Student: The target is a bacterial DUF6922 domain-containing protein. How does a helical minibinder cover a site that mixes greasy leucines and phenylalanines with positively charged lysines and arginine?

Target sequence: MTFPPAVRACLWSYAVSALDIERDRTLIITNVLNYGTKEATKWLFSQYSARQIAAVVQKPLPGRWDKKSLALWALLFGVTPELRGRFSDAYALRSIG

Starting binder: EEEEEEEKEERELKEMLKQKSDEELFDILEIMIFIARKYGEYVEPFKDFYKEVKRRLSYSIIVRAVRYFRKFIRKVLEKEEKEEQ

Here is the predicted structure of the unmutated complex.
């Protein structure tokens, strides 16, 4: 699967050639909503249903979201994100090592 | 009480929008228009919002556009849920 350049820019830390659009949809949606330009976001809504995208916003991956981006998309969709555990702080608990 | 909650949400939305650059605000509007067109919604109100914001940046107009979009997208989400059952 080949991603548009604007989408690949959101996935810079991944081997995009190994990503699968259905298997990795939560990751792809999360990254585009957090980092994407207008073009990447339009692609996202062309690729996934509104329900699929809203579901990711409603159950956000801990430690993967910019707080302002999550607040914006939650407000646009009219959903309340389910914040499990120590959202956004889970990654900052301590260095792994 | 519902009216108070709506007014609180509007204030919060305006505060969020004030933190956005002009380009980001226009991008938000264009994205809402794109989504509305994809799902066959009558897009005339969004075009009017876009023209007014482009002529003169107004957070109040963008807030109105967002409220309209939220009603629209809720209908889309409900329709998609039924189709998957």
């Amino acid at each position: 699967m080949t991603f548009p350049p604007a989408v690949r820019a959101c996935l810079w830390s991944y081997a995009v050639s190994a990503l699968d659009i259905e298997r990795d949809r939560t990751l792809i949606i999360t990254n585009v909503l957090n980092y994407g330009t207008k073009e990447a976001t339009k692609w996202l809504f062309s690729q996934y249903s509104a329900r699929q995208i809203a579901a990711v916003v409603q159950k956000p991956l801990p430690g993967r979201w910019d707080k302002k981006s999550l607040a914006l998309w939650a407000l646009l969709f009219g959903v309340t994100p389910e914040l499990r555990g120590r959202f956004s702080d889970a990654y900052a608990l301590r260095s792994i090592g | 009480e519902e009216e108070e909650e709506e007014e609180k949400e509007e204030r919060e939305l305006k505060e969020m929008l004030k933190q956005k650059s002009d380009e980001e605000l226009f991008d938000i509007l264009e994205i809402m228009i794109f989504i509305a067109r994809k799902y066959g919604e009558y897009v005339e109100p969004f075009k009017d919002f876009y023209k007014e914001v482009k002529r003169r940046l107004s957070y109040s107009i963008i807030v109105r556009a967002v409220r309209y979009f939220r009603k629209f997208i809720r209908k889309v989400l409900e329709k998609e849920e039924k189709e998957e059952q």

Tutor: It has to shield the nonpolar surface without stranding charges away from water or a partner. Every structure and outcome here is computed, not measured, and rests on a model's rating of the interface. Each candidate carries swaps in the binder and is compared with the template, the best design so far.

Student: What comes of Phe34 to Val, Tyr39 to Lys, Phe69 to Tyr and Leu77 to Val?

Tutor: Predicted binding is far weaker, with no reliable placement of the binder. In the template, these residues lie against the target's Lys42, Ala50, Leu76 and the Ala50/Arg51/Ala54 patch, respectively. Shorter or more polar replacements may leave that surface poorly covered, but no single swap can be blamed.

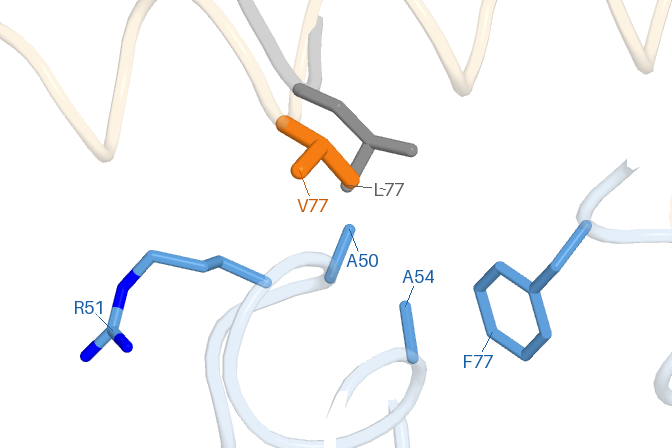
Binder Leu77 to Val near target Ala50, Arg51, Ala54 and Phe77, with the old side chain gray, the new one orange and target residues blue. The close-ups each come from a single predicted structure, whose polar contacts are dashed; some don't hold up in repeat predictions, and the text doesn't count them.

Student: And Met16 to Val, in helix 1?

Tutor: Predicted affinity is about the same, so the template stays. Methionine reaches the target's Ala71, Leu72 and Leu75, while valine keeps only Leu72. The binder's Gln19 settles against target Lys68, perhaps offsetting the loss.

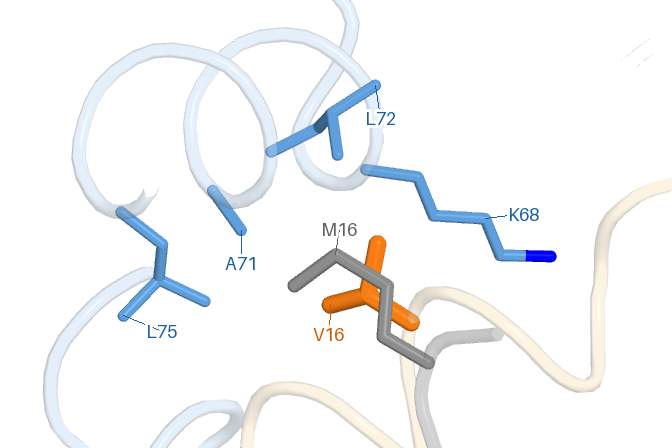
Binder Met16 to Val, with target Lys68, Ala71, Leu72 and Leu75.

Student: What about Gln19 to Arg?

Tutor: The prediction hardly moves, and the swap is not kept. Glutamine only grazes the target's Lys68, and arginine finds no lasting partner, so there seems little to lose.

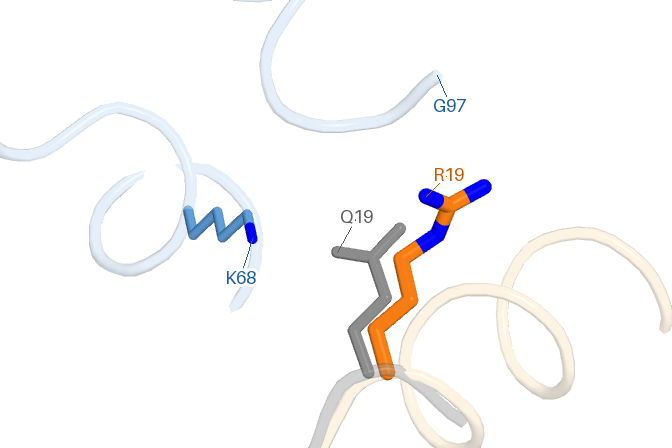
Binder Gln19 to Arg, with target Lys68 and Gly97.

Student: How does Phe69 to Asp fare, in helix 4?

Tutor: It comes out far behind in the prediction, and the model cannot dock it with confidence. The phenylalanine ring rests on the target's Leu76. Aspartate is small, charged and costly to pull out of water, so this position probably needs nonpolar bulk.

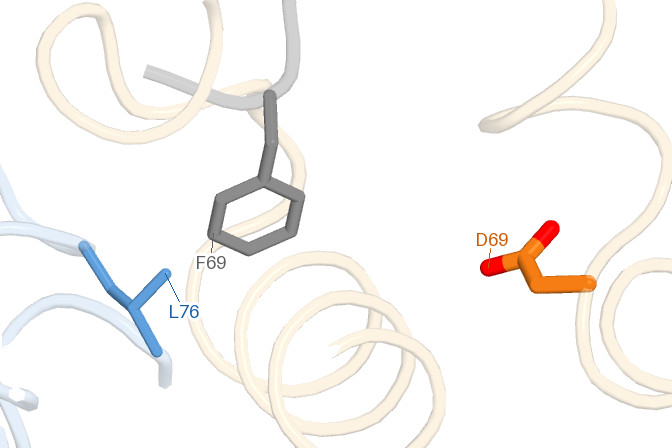
Binder Phe69 to Asp laid onto the earlier design's pose, with target Leu76.

Student: Suppose we combine Leu13 to Lys, Glu30 to Leu, Glu80 to Arg and Glu84 to Leu.

Tutor: Predicted affinity decreases sharply, leaving no trustworthy pose. In the template, Leu13 covers target Leu75, Glu30 and Glu84 form salt bridges with target Lys38 and Arg51, and Glu80 hydrogen-bonds to the target backbone at Ala50 and Arg51. Removing three acids and adding two bases plausibly clashes with this positive site, though the individual costs are unknown.

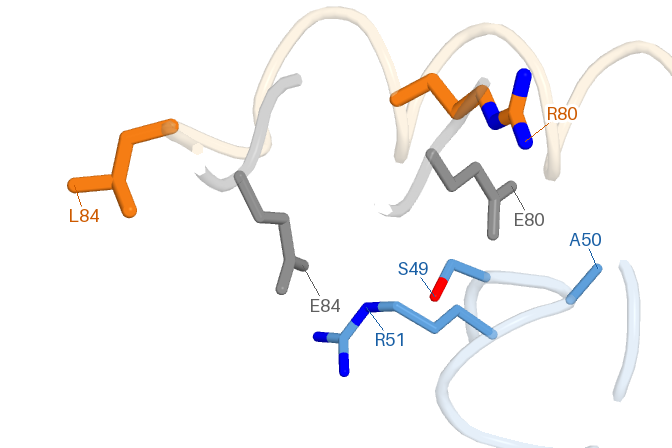
Binder Glu80 to Arg and Glu84 to Leu laid onto the earlier design's pose, with target Ser49, Ala50 and Arg51.

Student: What does Arg70 to Lys do?

Tutor: Predicted binding is stronger, and this candidate becomes the template. Both side chains lie along the target's Leu75 and Leu76, but lysine lacks arginine's hydrogen bond to the Leu75 backbone. The contacts don't explain the gain; the slimmer side chain may simply fit more easily.

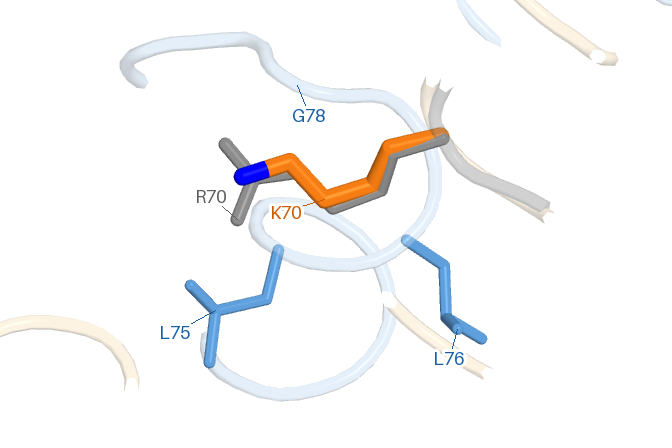
Binder Arg70 to Lys, with target Leu75, Leu76 and Gly78.

Student: How about Glu30 to Gln, Glu81 to Met and Glu84 to Arg?

Tutor: That set is predicted to diminish binding, so it is dropped. Gln30 trades a salt bridge with target Lys38 for a hydrogen bond. Met81 gains packing against target Arg51, but Arg84 puts a like charge beside that arginine, where Glu84 offers an opposite one. The poorer charge pairing probably outweighs the added contact.

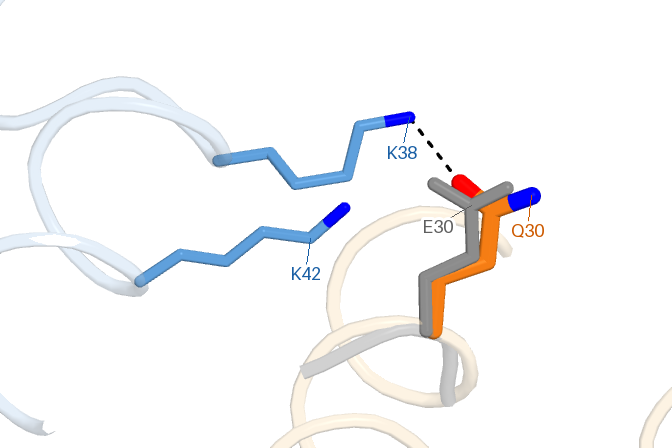
Binder Glu30 to Gln, with target Lys38 and Lys42.

Student: Take the binder's own Lys38 to Ile, with Lys70 to Leu, Val76 to Ile and Glu80 to Thr.

Tutor: The candidate falls far behind in the prediction. Ile38 still touches target Phe45 but cannot make lysine's hydrogen bonds to the backbone of Phe45 and Tyr48. Leu70 only skims the target's Leu75 and Leu76, and Thr80 loses the backbone bonds at target Ala50 and Arg51. Position 76 stays marginal. Long side chains with polar tips may offer reach and bonding that these replacements lack.

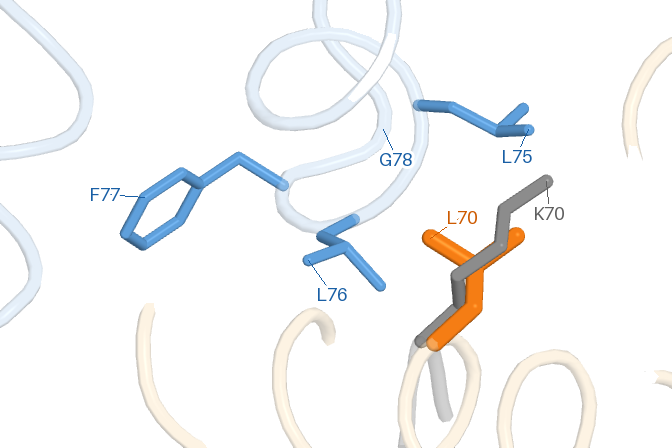
Binder Lys70 to Leu, with target Leu75, Leu76, Phe77 and Gly78.

Student: What of Glu2 to Ser, Lys20 to Tyr, Leu77 to Met and Glu81 to Ala?

Tutor: Predicted affinity increases, and all four enter the template. Lys20 barely reaches the target, whereas Tyr20, in a loop, lies against Lys68 and Leu72 and hydrogen-bonds to the Lys68 backbone. Met77 keeps target Ala50 and Arg51 and exchanges Ala54 for Phe77. Ala81 nestles against Arg51, while position 2 stays off the interface.

Elsewhere, binder Gln19 and Glu24 form a hydrogen bond and a salt bridge with target Lys68, and binder Ile73 meets target Ala50, though binder Tyr39 loses its hydrogen bond there. The broader footprint may explain the gain, but the credit belongs to the group.

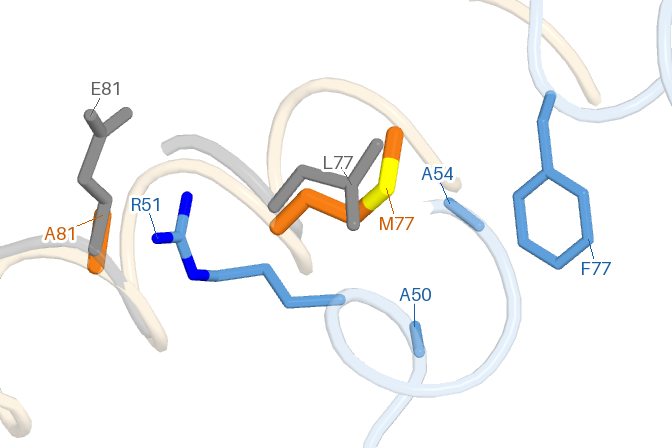
Binder Leu77 to Met and Glu81 to Ala, with target Ala50, Arg51, Ala54 and Phe77.

Student: And Tyr20 to Phe, Phe69 to Trp and Glu84 to Lys?

Tutor: Predicted binding is weaker, so the template stands. Phe20 keeps the packing but, lacking a hydroxyl, loses the bond to target Lys68. Lys84 gives up the salt bridge with target Arg51. Trp69 stays on target Leu76 and adds a bond to its backbone, yet binder Lys70 slips off that leucine and binder Lys38 loses its bond to target Phe45. Any of these changes could contribute.

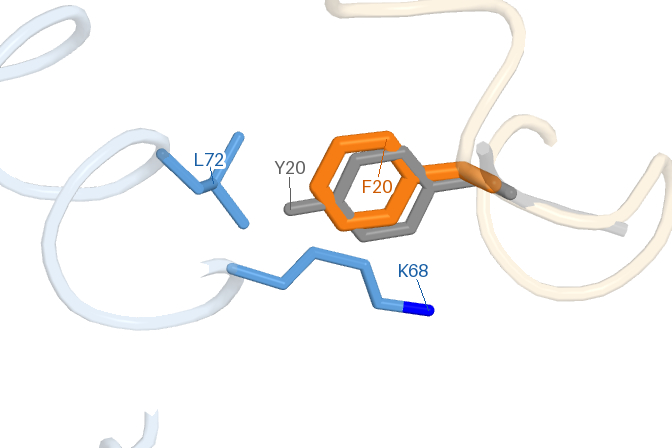
Binder Tyr20 to Phe, with target Lys68 and Leu72.

Student: What happens with Glu6 to Tyr, Ile31 to Val and Ile35 to Val?

Tutor: Together they are predicted to boost binding, and all three carry forward. Position 6 has no steady contact before or after. In helix 2, Val31 keeps the target's Lys38 and Thr41 and adds Phe45, which Val35 still touches. Binder Met77 also picks up target Ala54. Each valine is one carbon smaller than isoleucine, which may let the helix sit closer, though no swap is isolated.

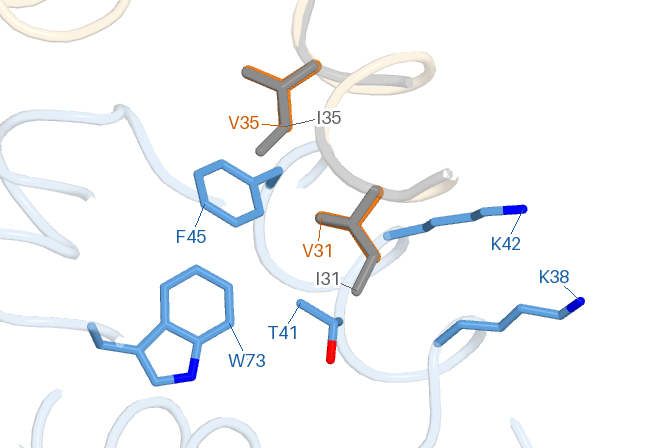
Binder Ile31 to Val and Ile35 to Val, with target Lys38, Thr41, Lys42, Phe45 and Trp73.

Student: Consider Gln19 to Glu, Tyr39 to Lys, Phe69 to His and Met77 to Glu.

Tutor: There is a large drop in predicted affinity, and no dependable pose emerges. In the template, Gln19 touches target Lys68 and Tyr39 only brushes Ser49 and Ala50. Phe69 and Met77 cover largely nonpolar target surface, around Leu76 and Phe77 respectively. Polar replacements there are plausible culprits, even with Arg51 near the new Glu77.

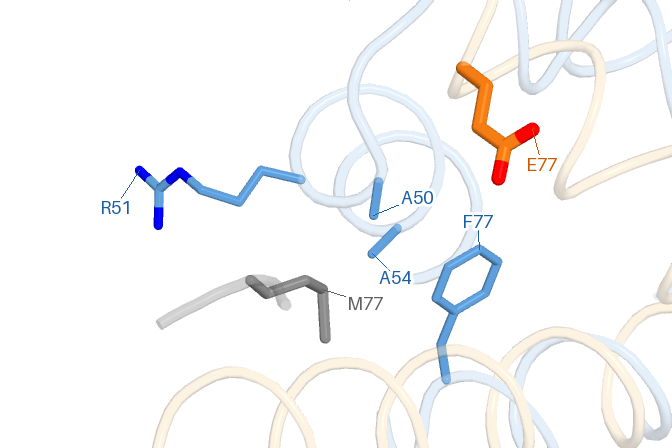
Binder Met77 to Glu laid onto the earlier design's pose, with target Ala50, Arg51, Ala54 and Phe77.

Student: How do Gln19 to Tyr, Met32 to Leu, Phe69 to Val and Met77 to Tyr do?

Tutor: They come out far behind in the prediction. Positions 19, 69 and 77 keep their partners, and Leu32 firms up a contact with target Leu76. Binder Tyr39 and Ile73 gain contacts too, but Tyr20, Asp27 and Val31 lose packing on the target's Leu72, Lys38 and Phe45, respectively. The altered shapes may shift the binder, though the contacts don't explain so large a drop.

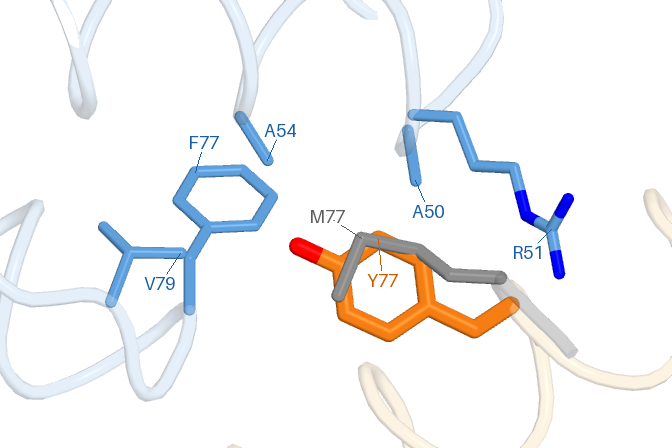
Binder Met77 to Tyr, with target Ala50, Arg51, Ala54, Phe77 and Val79.

Student: What about Met16 to Tyr, Asp27 to Gln and Tyr39 to Thr?

Tutor: Predicted binding is much weaker. Tyr16 keeps target Ala71 and Leu75 and trades packing on Leu72 for a bond to its backbone. Gln27 abandons the salt bridge with target Lys38, and Thr39 loses an already faint contact. Binder Val31 and Lys38 also lose interactions with target Phe45, as Met77 does with target Ala54. The missing acid and bulkier ring could both loosen the fit.

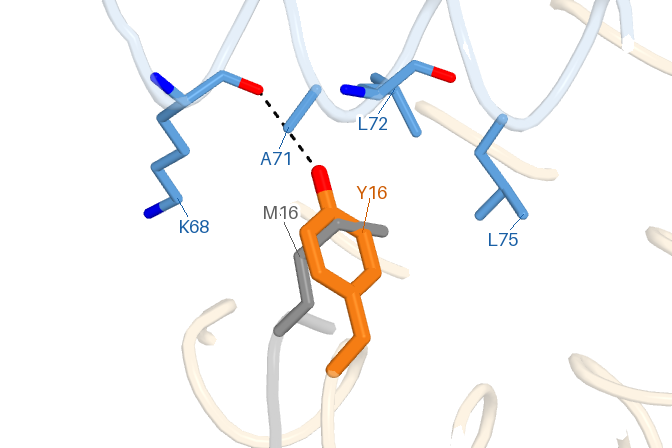
Binder Met16 to Tyr, with target Lys68, Ala71, Leu72 and Leu75.

Student: And Gln19 to Lys?

Tutor: Predicted affinity is essentially unchanged, so Gln19 stays. Packing on target Lys68 gives way to a backbone hydrogen bond with it, and binder Glu30 meets target Lys42. As with arginine, this position seems to tolerate a positive charge.

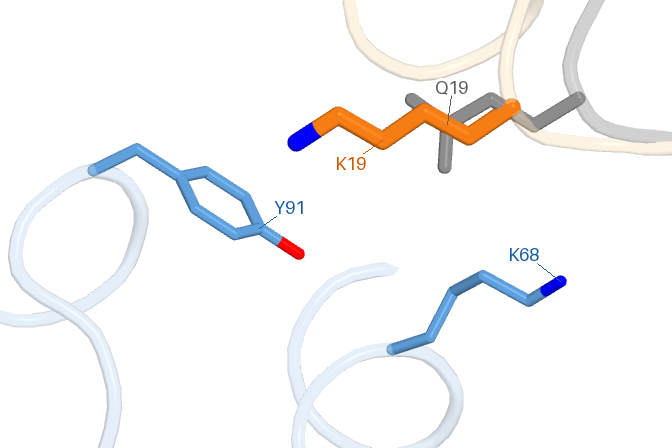
Binder Gln19 to Lys, with target Lys68 and Tyr91.

Student: What does Glu41 to Gly do?

Tutor: It comes out level in the prediction and is not adopted. This loop position has no stable target contact either way. Binder Lys38 loses its bond to the target's Phe45 backbone, suggesting that this bond alone is dispensable.

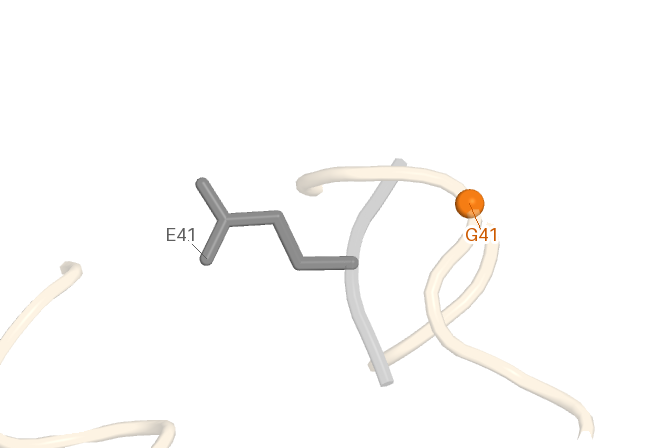
Binder Glu41 to Gly, with no target residue close enough to be drawn.

Student: Which design is best overall?

Tutor: The template carrying Ser2, Tyr6, Tyr20, Val31, Val35, Lys70, Met77 and Ala81. Its modelled interface is confident, and predicted binding is far stronger than at the start.

Final binder: ESEEEYEKEERELKEMLKQYSDEELFDILEVMIFVARKYGEYVEPFKDFYKEVKRRLSYSIIVRAVRYFKKFIRKVMEKEAKEEQ

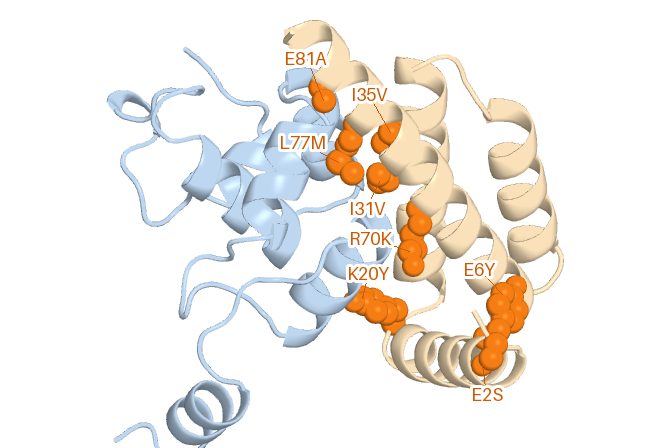
The final complex, with the target pale blue, the binder pale orange and side chains differing from the start as orange spheres.

Student: So what does this target want from a binder?

Tutor: The predictions favor nonpolar cover with acids around it. Binder Leu13, Met16, Ile28, Val66 and Phe69 cover the target's Leu72, Leu75 and Leu76, with Lys70 preferred over arginine alongside. Compact valines at 31 and 35 meet target Phe45, while Ile73 and flexible Met77 span target Ala50 and Phe77. Tyr20 offers a ring and a hydroxyl near target Lys68.

Binder Asp27 and Glu30 pair with target Lys38, Glu84 pairs with target Arg51, and Glu80 bonds to the nearby backbone. Positions 19 and 41 appear forgiving.

The predictions most directly disfavor aspartate at binder position 69. Evidence from combined swaps also argues against a charge at 13 or 77, removing those interface acids, or placing positive side chains beside the target's Arg51.